Shaping a nanobody against an AfsR/SARP family regulator

The target was an AfsR/SARP family transcriptional regulator from Crossiella equi, possibly just one domain of it. The site combined strands and loops with an adjoining helical surface, mixing charged and nonpolar side chains. Everything said here about structures and binding was computed rather than measured.

The target sequence: MAAQVVRVELLGPVRAWRGDTELDLGSARRRAVLAMLAVAPGRAVSREELVAGVWGEEPPAAAESSLYTYVSGLRRVLDPARSRWSAGDVLVTAGAGYALRGEAVDCDVSRFTGLRAEARCLAECGNHRAALAAAVAALDLWRGEALSGLSGPFAEQHRSRLVELRLATHEHQAELLLAL

The starting nanobody: QVQLVETGGGLVQAGGSLRLSCAASGRTFSTYDIAWFRQAPGTEREFVALIVWNGGTNYADSVKGRFVISRDNDKNMAYLQMNSLKSEDTAIYYCGAILYSRGGFGYRAEQYQYWGQGTQVTVSS

Predicted complex (target, then binder):
Amino acid sequence: MAAQVVRVELLGPVRAWRGDTELDLGSARRRAVLAMLAVAPGRAVSREELVAGVWGEEPPAAAESSLYTYVSGLRRVLDPARSRWSAGDVLVTAGAGYALRGEAVDCDVSRFTGLRAEARCLAECGNHRAALAAAVAALDLWRGEALSGLSGPFAEQHRSRLVELRLATHEHQAELLLAL
Amino acid sequence: QVQLVETGGGLVQAGGSLRLSCAASGRTFSTYDIAWFRQAPGTEREFVALIVWNGGTNYADSVKGRFVISRDNDKNMAYLQMNSLKSEDTAIYYCGAILYSRGGFGYRAEQYQYWGQGTQVTVSS
């Protein structure tokens, strides 16, 4: 079976879907690994980065074997036809780490970032009404606290960054409303 | 407010091909997920294919390998290339658009905000 696009939601509780079926992502640490990969689909994240994101600078001795187990579990859920050689794979080994194949994953953080960029571009071109619509759409992606239920260095740091971007988007929305 | 217009339907012999087009107007097309649904007489509107904003695709099992969905955001267009057509593909084909379907993809017609008027595809044996 060729892999279908997987939706990943990070702007709230961490969830994923294939079709109308929610995927069982397992433990909070497995979800953290998924989140680290999903915030930048198509970009390889090294094993060292993943270990640091989950456990910080003093990981347990078994951290790399635990990471392997988490990735194996994610592959079972994301890639029913598990072949690293297939363009259908969602989670791939990439160099010294792992990546989610970009067109295989629809992540709300990526959509949020894209809509923010679109709003800025439209505003610079003078189309303030379309810019406002894009900013509103970006904010509408949020369903609560980003990365809800996750802890650890990556989750804490990235949640703070996303909160800053959300606030900047609200400020841009307000600016656009005043210009109209 | 996205307005959608389907074109490209018609009569074709089994084994033939058709390409459906969905032209969108209104708000920025590139922010929407686009899907094709179809409805044969006496049936409910059923999912055919979906393309999300970044180009990822999903297909109903009945059309996998035969149909290809694509989009051109610069032209506000989505396409459904239908190959190896069968008589059971006879239906009115509808293009739908949704900004974002929370809790999964838009596989159910009820989730869609905007629809075209439909285009008839008839496959003769």

Numbering ran sequentially along each chain, without an antibody scheme. Every substitution was in the binder, and each design was built on the current lead, the best so far.

The first design combined F105L and Y107W in CDR3. F105 lay against the target's V5 to R7, W17 and G19, and Y107 against its G19 and D20. Upon these substitutions, the complex was predicted to form about as readily, so the lead stayed. L105 made no lasting contact, while W107 still reached target G19. The phenylalanine's packing was apparently dispensable here.

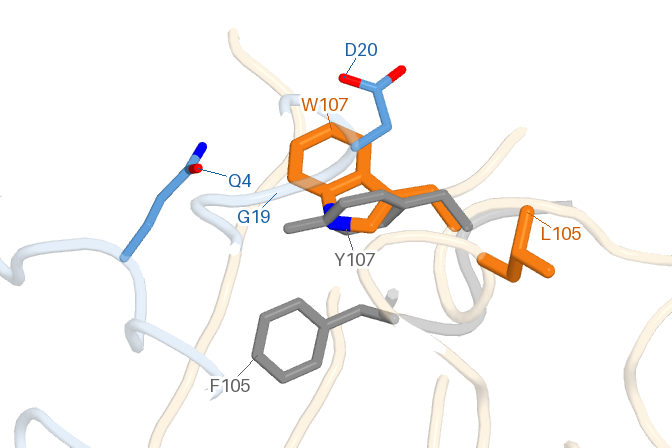
F105L and Y107W near target Q4, G19 and D20, with the old binder laid onto the new pose and old side chains gray, new ones orange and target residues blue. These views use one predicted model apiece and draw its polar contacts as dashes; the description keeps to bonds found in a majority of the models.

Next came D33V in CDR1 and L99W in CDR3. D33 formed salt bridges with target R7 and R111, while L99 touched target A137 and hydrogen-bonded through its backbone to R111. One would expect this variant to bind far more weakly than the current lead. No reliable binding arrangement emerged. Valine could not pair with the arginines, and tryptophan may have been too bulky.

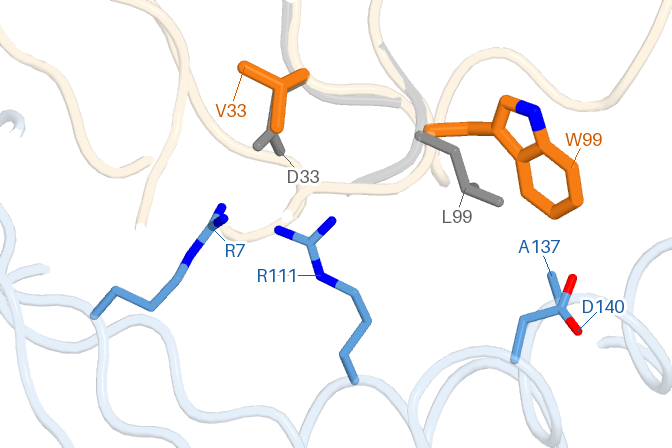
L99W and D33V laid onto the earlier design's pose, near target R7, R111, A137 and D140.

D33A, at the same salt-bridging position, was paired with N58R in CDR2, where asparagine touched target Q4 and bonded to the backbone of V5. Binding was evaluated computationally, and the pair hurt it badly. Again the binder found no convincing placement. Both designs lacking D33 had fared alike, suggesting that its charge mattered, though neither changed it alone.

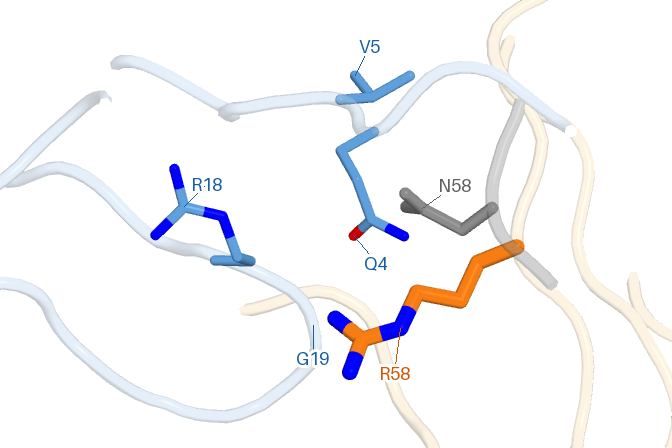
N58R near target Q4, V5, R18 and G19.

N58I and L99I revisited the asparagine beside target Q4 and V5 and the leucine beside target R111 and A137. Introduced into the current lead, they produced a predicted gain in binding and were carried forward. I99 kept leucine's contacts. I58 rested on target A3 and V5, and the binder's F47, Y59 and D61 engaged the target's N-terminus. A nonpolar side chain plausibly suited that small, greasy patch.

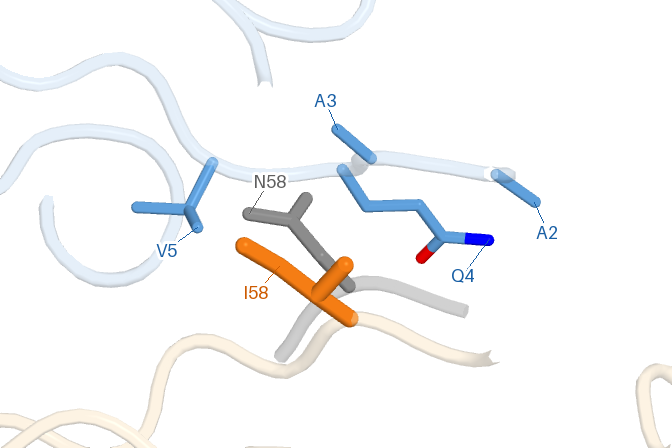
N58I near target A2, A3, Q4 and V5.

Then came W53N in CDR2 and Y100F in CDR3. W53 hydrogen-bonded to target D106 and leaned on S110 and R111; Y100 bonded to target E9 and touched R7, R111 and L141. Upon these substitutions, the modelled complex formed more readily, making this the current lead. N53 hydrogen-bonded to target R111, and F100 kept the ring's packing while adding target E9 and D108. Neither the large tryptophan nor the tyrosine hydroxyl seemed necessary.

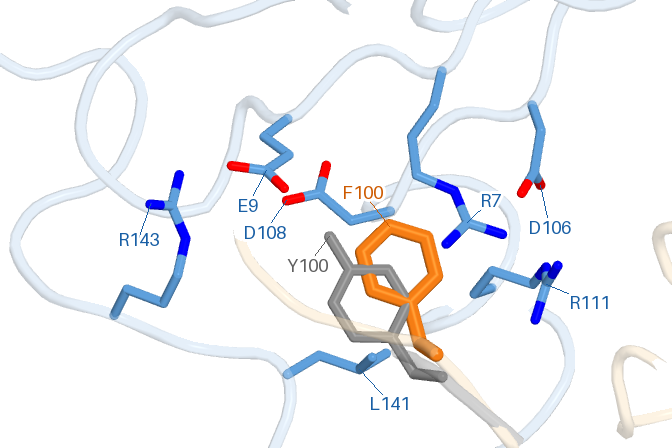
Y100F among target R7, E9, D108, R111 and L141.

The next design carried T31N in CDR1 and Y59F in CDR2. T31 touched target L115, and Y59 made a backbone hydrogen bond with target A2. One would expect this variant to bind more tightly, and it became the current lead. F59 preserved the backbone bond. N31 still touched L115 but also bonded to target E118 and the backbone of G114. Its amide, able to donate and accept hydrogen bonds, offered the likelier explanation.

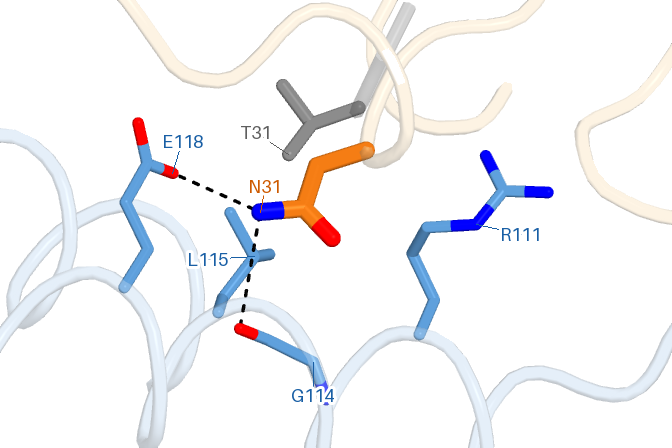
T31N beside target R111, G114, L115 and E118.

F105A and Q111K both fell in CDR3. F105 now lay against target V5 and R7, while the binder's Q111 had no persistent partner. In the computed evaluation, the pair hurt binding severely and was dropped. Neither new residue held a contact, and the binder's G104 lost its backbone bond to target R7. The contacts did not explain so large a loss.

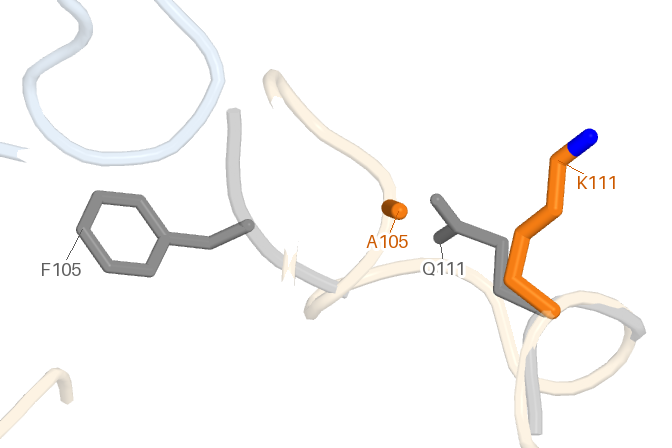
F105A and Q111K, with the old binder laid onto the new pose and no target residue close enough to draw.

I58S came with S101P in CDR3. I58 covered target M1, A3 and V5, and S101 hydrogen-bonded to target R7. Introduced into the current lead, they produced a predicted loss in binding. S58 retained only target A3, P101 merely grazed its neighbours, and I99 lost its backbone bond to target R111. Reduced nonpolar coverage at position 58 was a plausible cause.

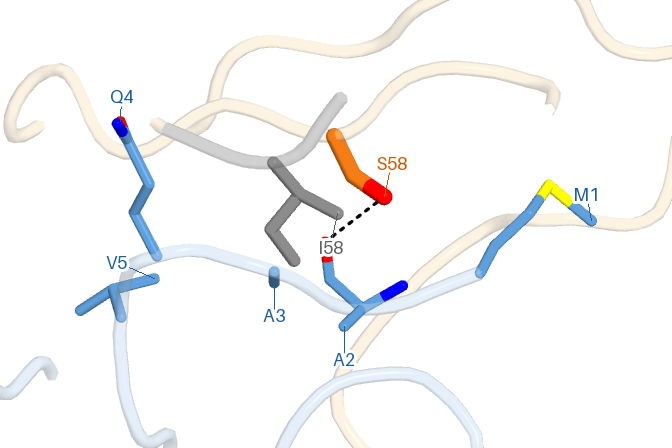
I58S near target M1, A3 and V5.

F59Y was joined by G103F in CDR3. The backbone of F59 bonded to target A2, and that of G103 to target E9 and W17. Upon these substitutions, the complex was predicted to form far less readily. Y59 only touched A2, and F103 leaned on W17, with the backbone bonds gone at both positions. Since earlier leads had carried Y59, suspicion fell on replacing glycine, whose flexibility probably let the loop approach closely.

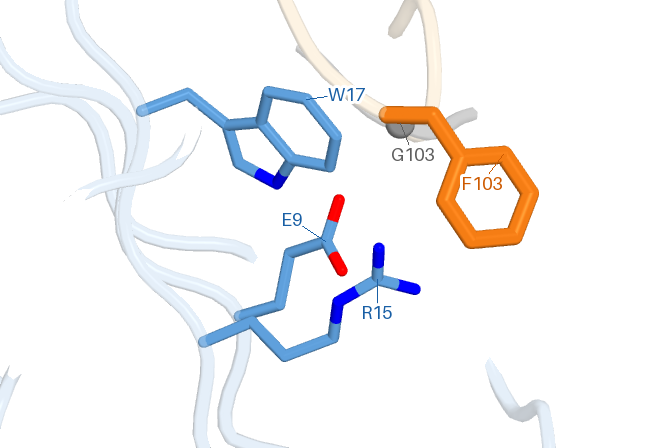
G103F near target E9, R15 and W17.

N31I and N53E replaced the asparagine bonded to target G114 and E118 and the one now just brushing target R111. One would expect this variant to bind much more weakly. The binder shifted, putting I31 against target E164 and L165 and E53 in salt bridges with target R116 and R120. Isoleucine could not make the amide's bonds, and the new charge may have favored another location.

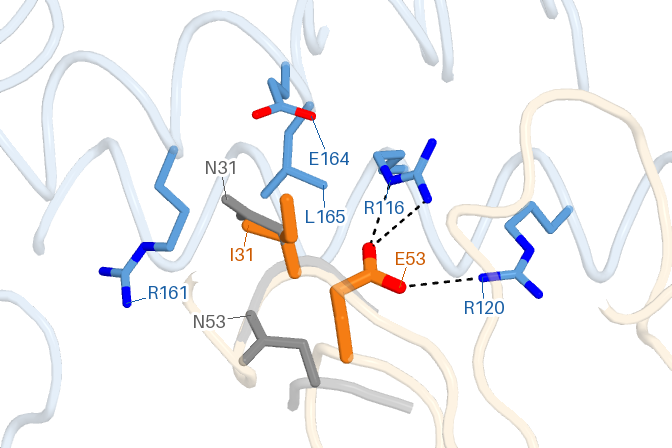
N31I and N53E near target R116, R120, E164 and L165, with the old binder laid onto the new pose.

R102A and G104S altered CDR3, where R102 lay against target R143 despite their like charges and the G104 backbone bonded to target R7. Modelled binding suffered greatly. A102 scarcely reached R143, while S104 kept the backbone bond and added a hydrogen bond to target D20. Any relief from repulsion was seemingly outweighed by losing arginine's reach or glycine's flexibility.

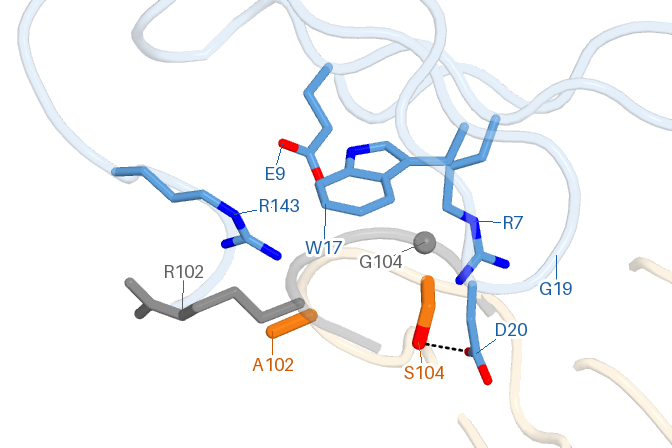
G104S and R102A near target R7, D20 and R143.

T28M in CDR1 was combined with F100T. T28 hydrogen-bonded to target E118, and F100 nestled among target R7, E9, D108, R111 and L141. Introduced into the current lead, they produced a large predicted loss. M28 touched target A134 instead, T100 kept only L141, and N31 lost its bond to target E118. Threonine was probably too small to replace the ring, though the lost E118 bonds could also have mattered.

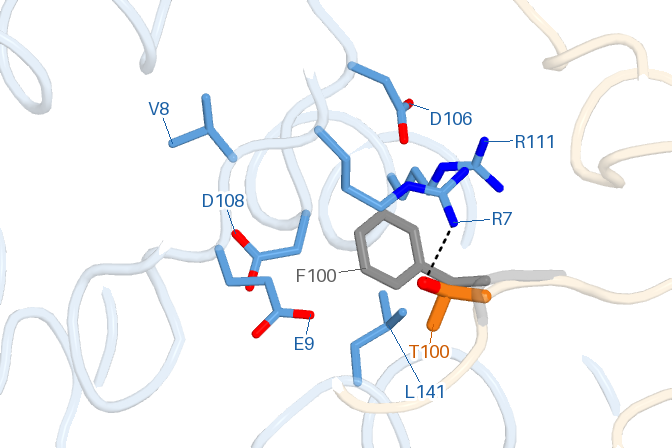
F100T among target R7, E9, D108, R111 and L141.

S101P and F105A then appeared together, replacing the serine bonded to target R7 and the phenylalanine against target V5 and R7. Upon these substitutions, the modelled complex formed more readily, giving a new lead. P101 rested on R7, and the A105 backbone bonded to target R7 and G19. Each substitution had lost with a different partner. Perhaps proline shaped the loop while alanine let it settle closer, or perhaps the earlier partners had caused those losses.

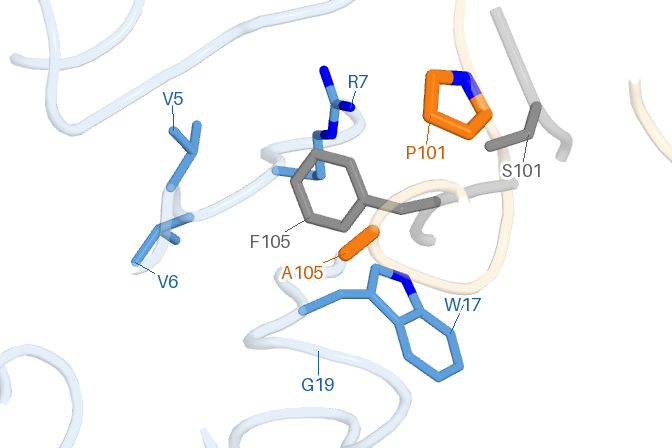
F105A and S101P near target V5, R7, W17 and G19.

P101T and R102L followed. P101 rested on target R7, and R102 now formed salt bridges with target E9 and D108 and bonded to the backbone of L141. One would expect this variant to bind far more weakly than the current lead. No dependable complex was obtained. Leucine could not supply those polar interactions, and losing proline may have loosened the loop.

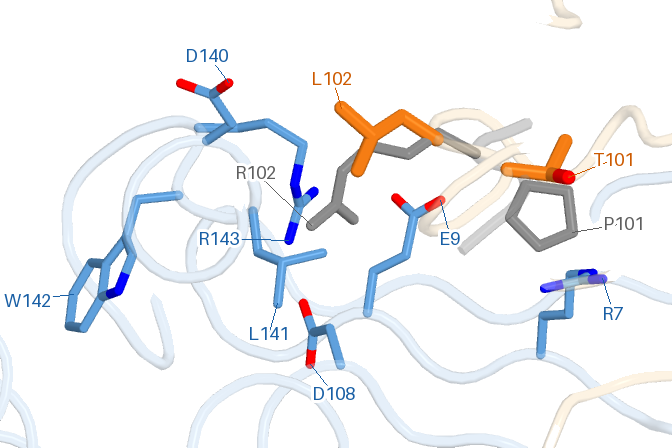
R102L and P101T near target R7, E9, D108 and R143.

N53L and F100H changed the asparagine hydrogen-bonded to target R111 and the ring now lying on target E9 and D106 to D108. Evaluated computationally, the pair hurt binding greatly and was dropped. L53 merely touched R111, H100 lay against target R111 and L141, and N31 lost its bond to target E118. The missing amide or the smaller, more polar ring could have been responsible.

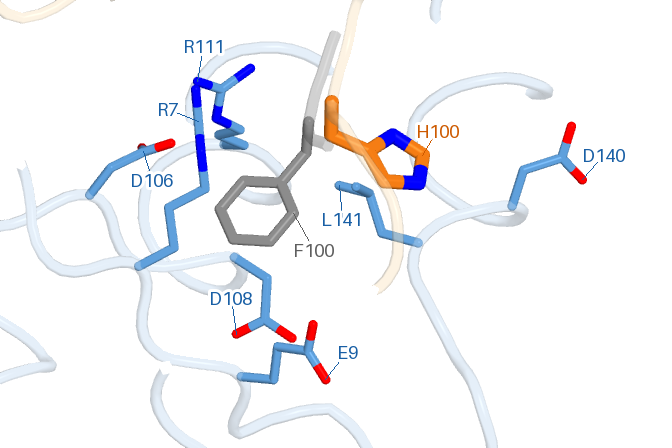
F100H among target E9, D106, D108, R111 and L141.

The best design overall carried T31N, W53N, N58I, Y59F, L99I, Y100F, S101P and F105A. It was predicted to bind far better than the start, with a confidently modelled interface.

Its sequence: QVQLVETGGGLVQAGGSLRLSCAASGRTFSNYDIAWFRQAPGTEREFVALIVNNGGTIFADSVKGRFVISRDNDKNMAYLQMNSLKSEDTAIYYCGAIIFPRGGAGYRAEQYQYWGQGTQVTVSS

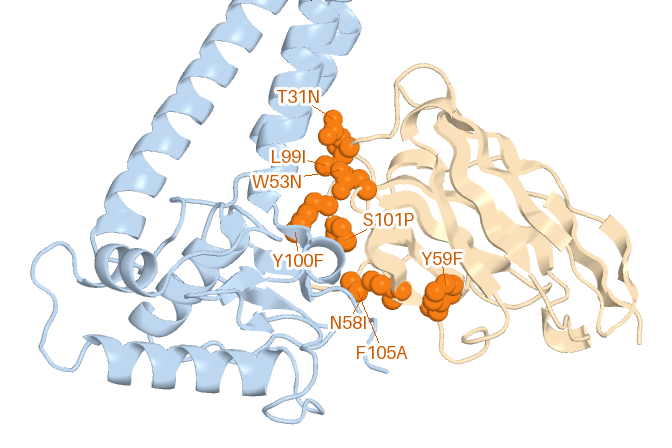
The final complex, with the target pale blue, the binder pale orange and side chains differing from the start as orange spheres.

So what did this target want? The predictions favored complementary charges: binder D33 between target R7 and R111, binder R102 against target E9 and D108, and binder R27 beside target E118. They favored asparagines at binder positions 31 and 53 to hydrogen-bond with the target's helix, isoleucines at 58 and 99 against target V5 and L115, and phenylalanine at 100. In CDR3, they favored P101 together with A105, keeping G103 and G104 so that the backbone could approach target R7, E9 and G19.

They argued against removing the charges at binder positions 33 and 102, shrinking the side chains at 58 or 100, adding bulk at 103, or making 53 acidic. Because substitutions always came in pairs, these preferences remained inferences, and a residue that lost in one combination could still win in another.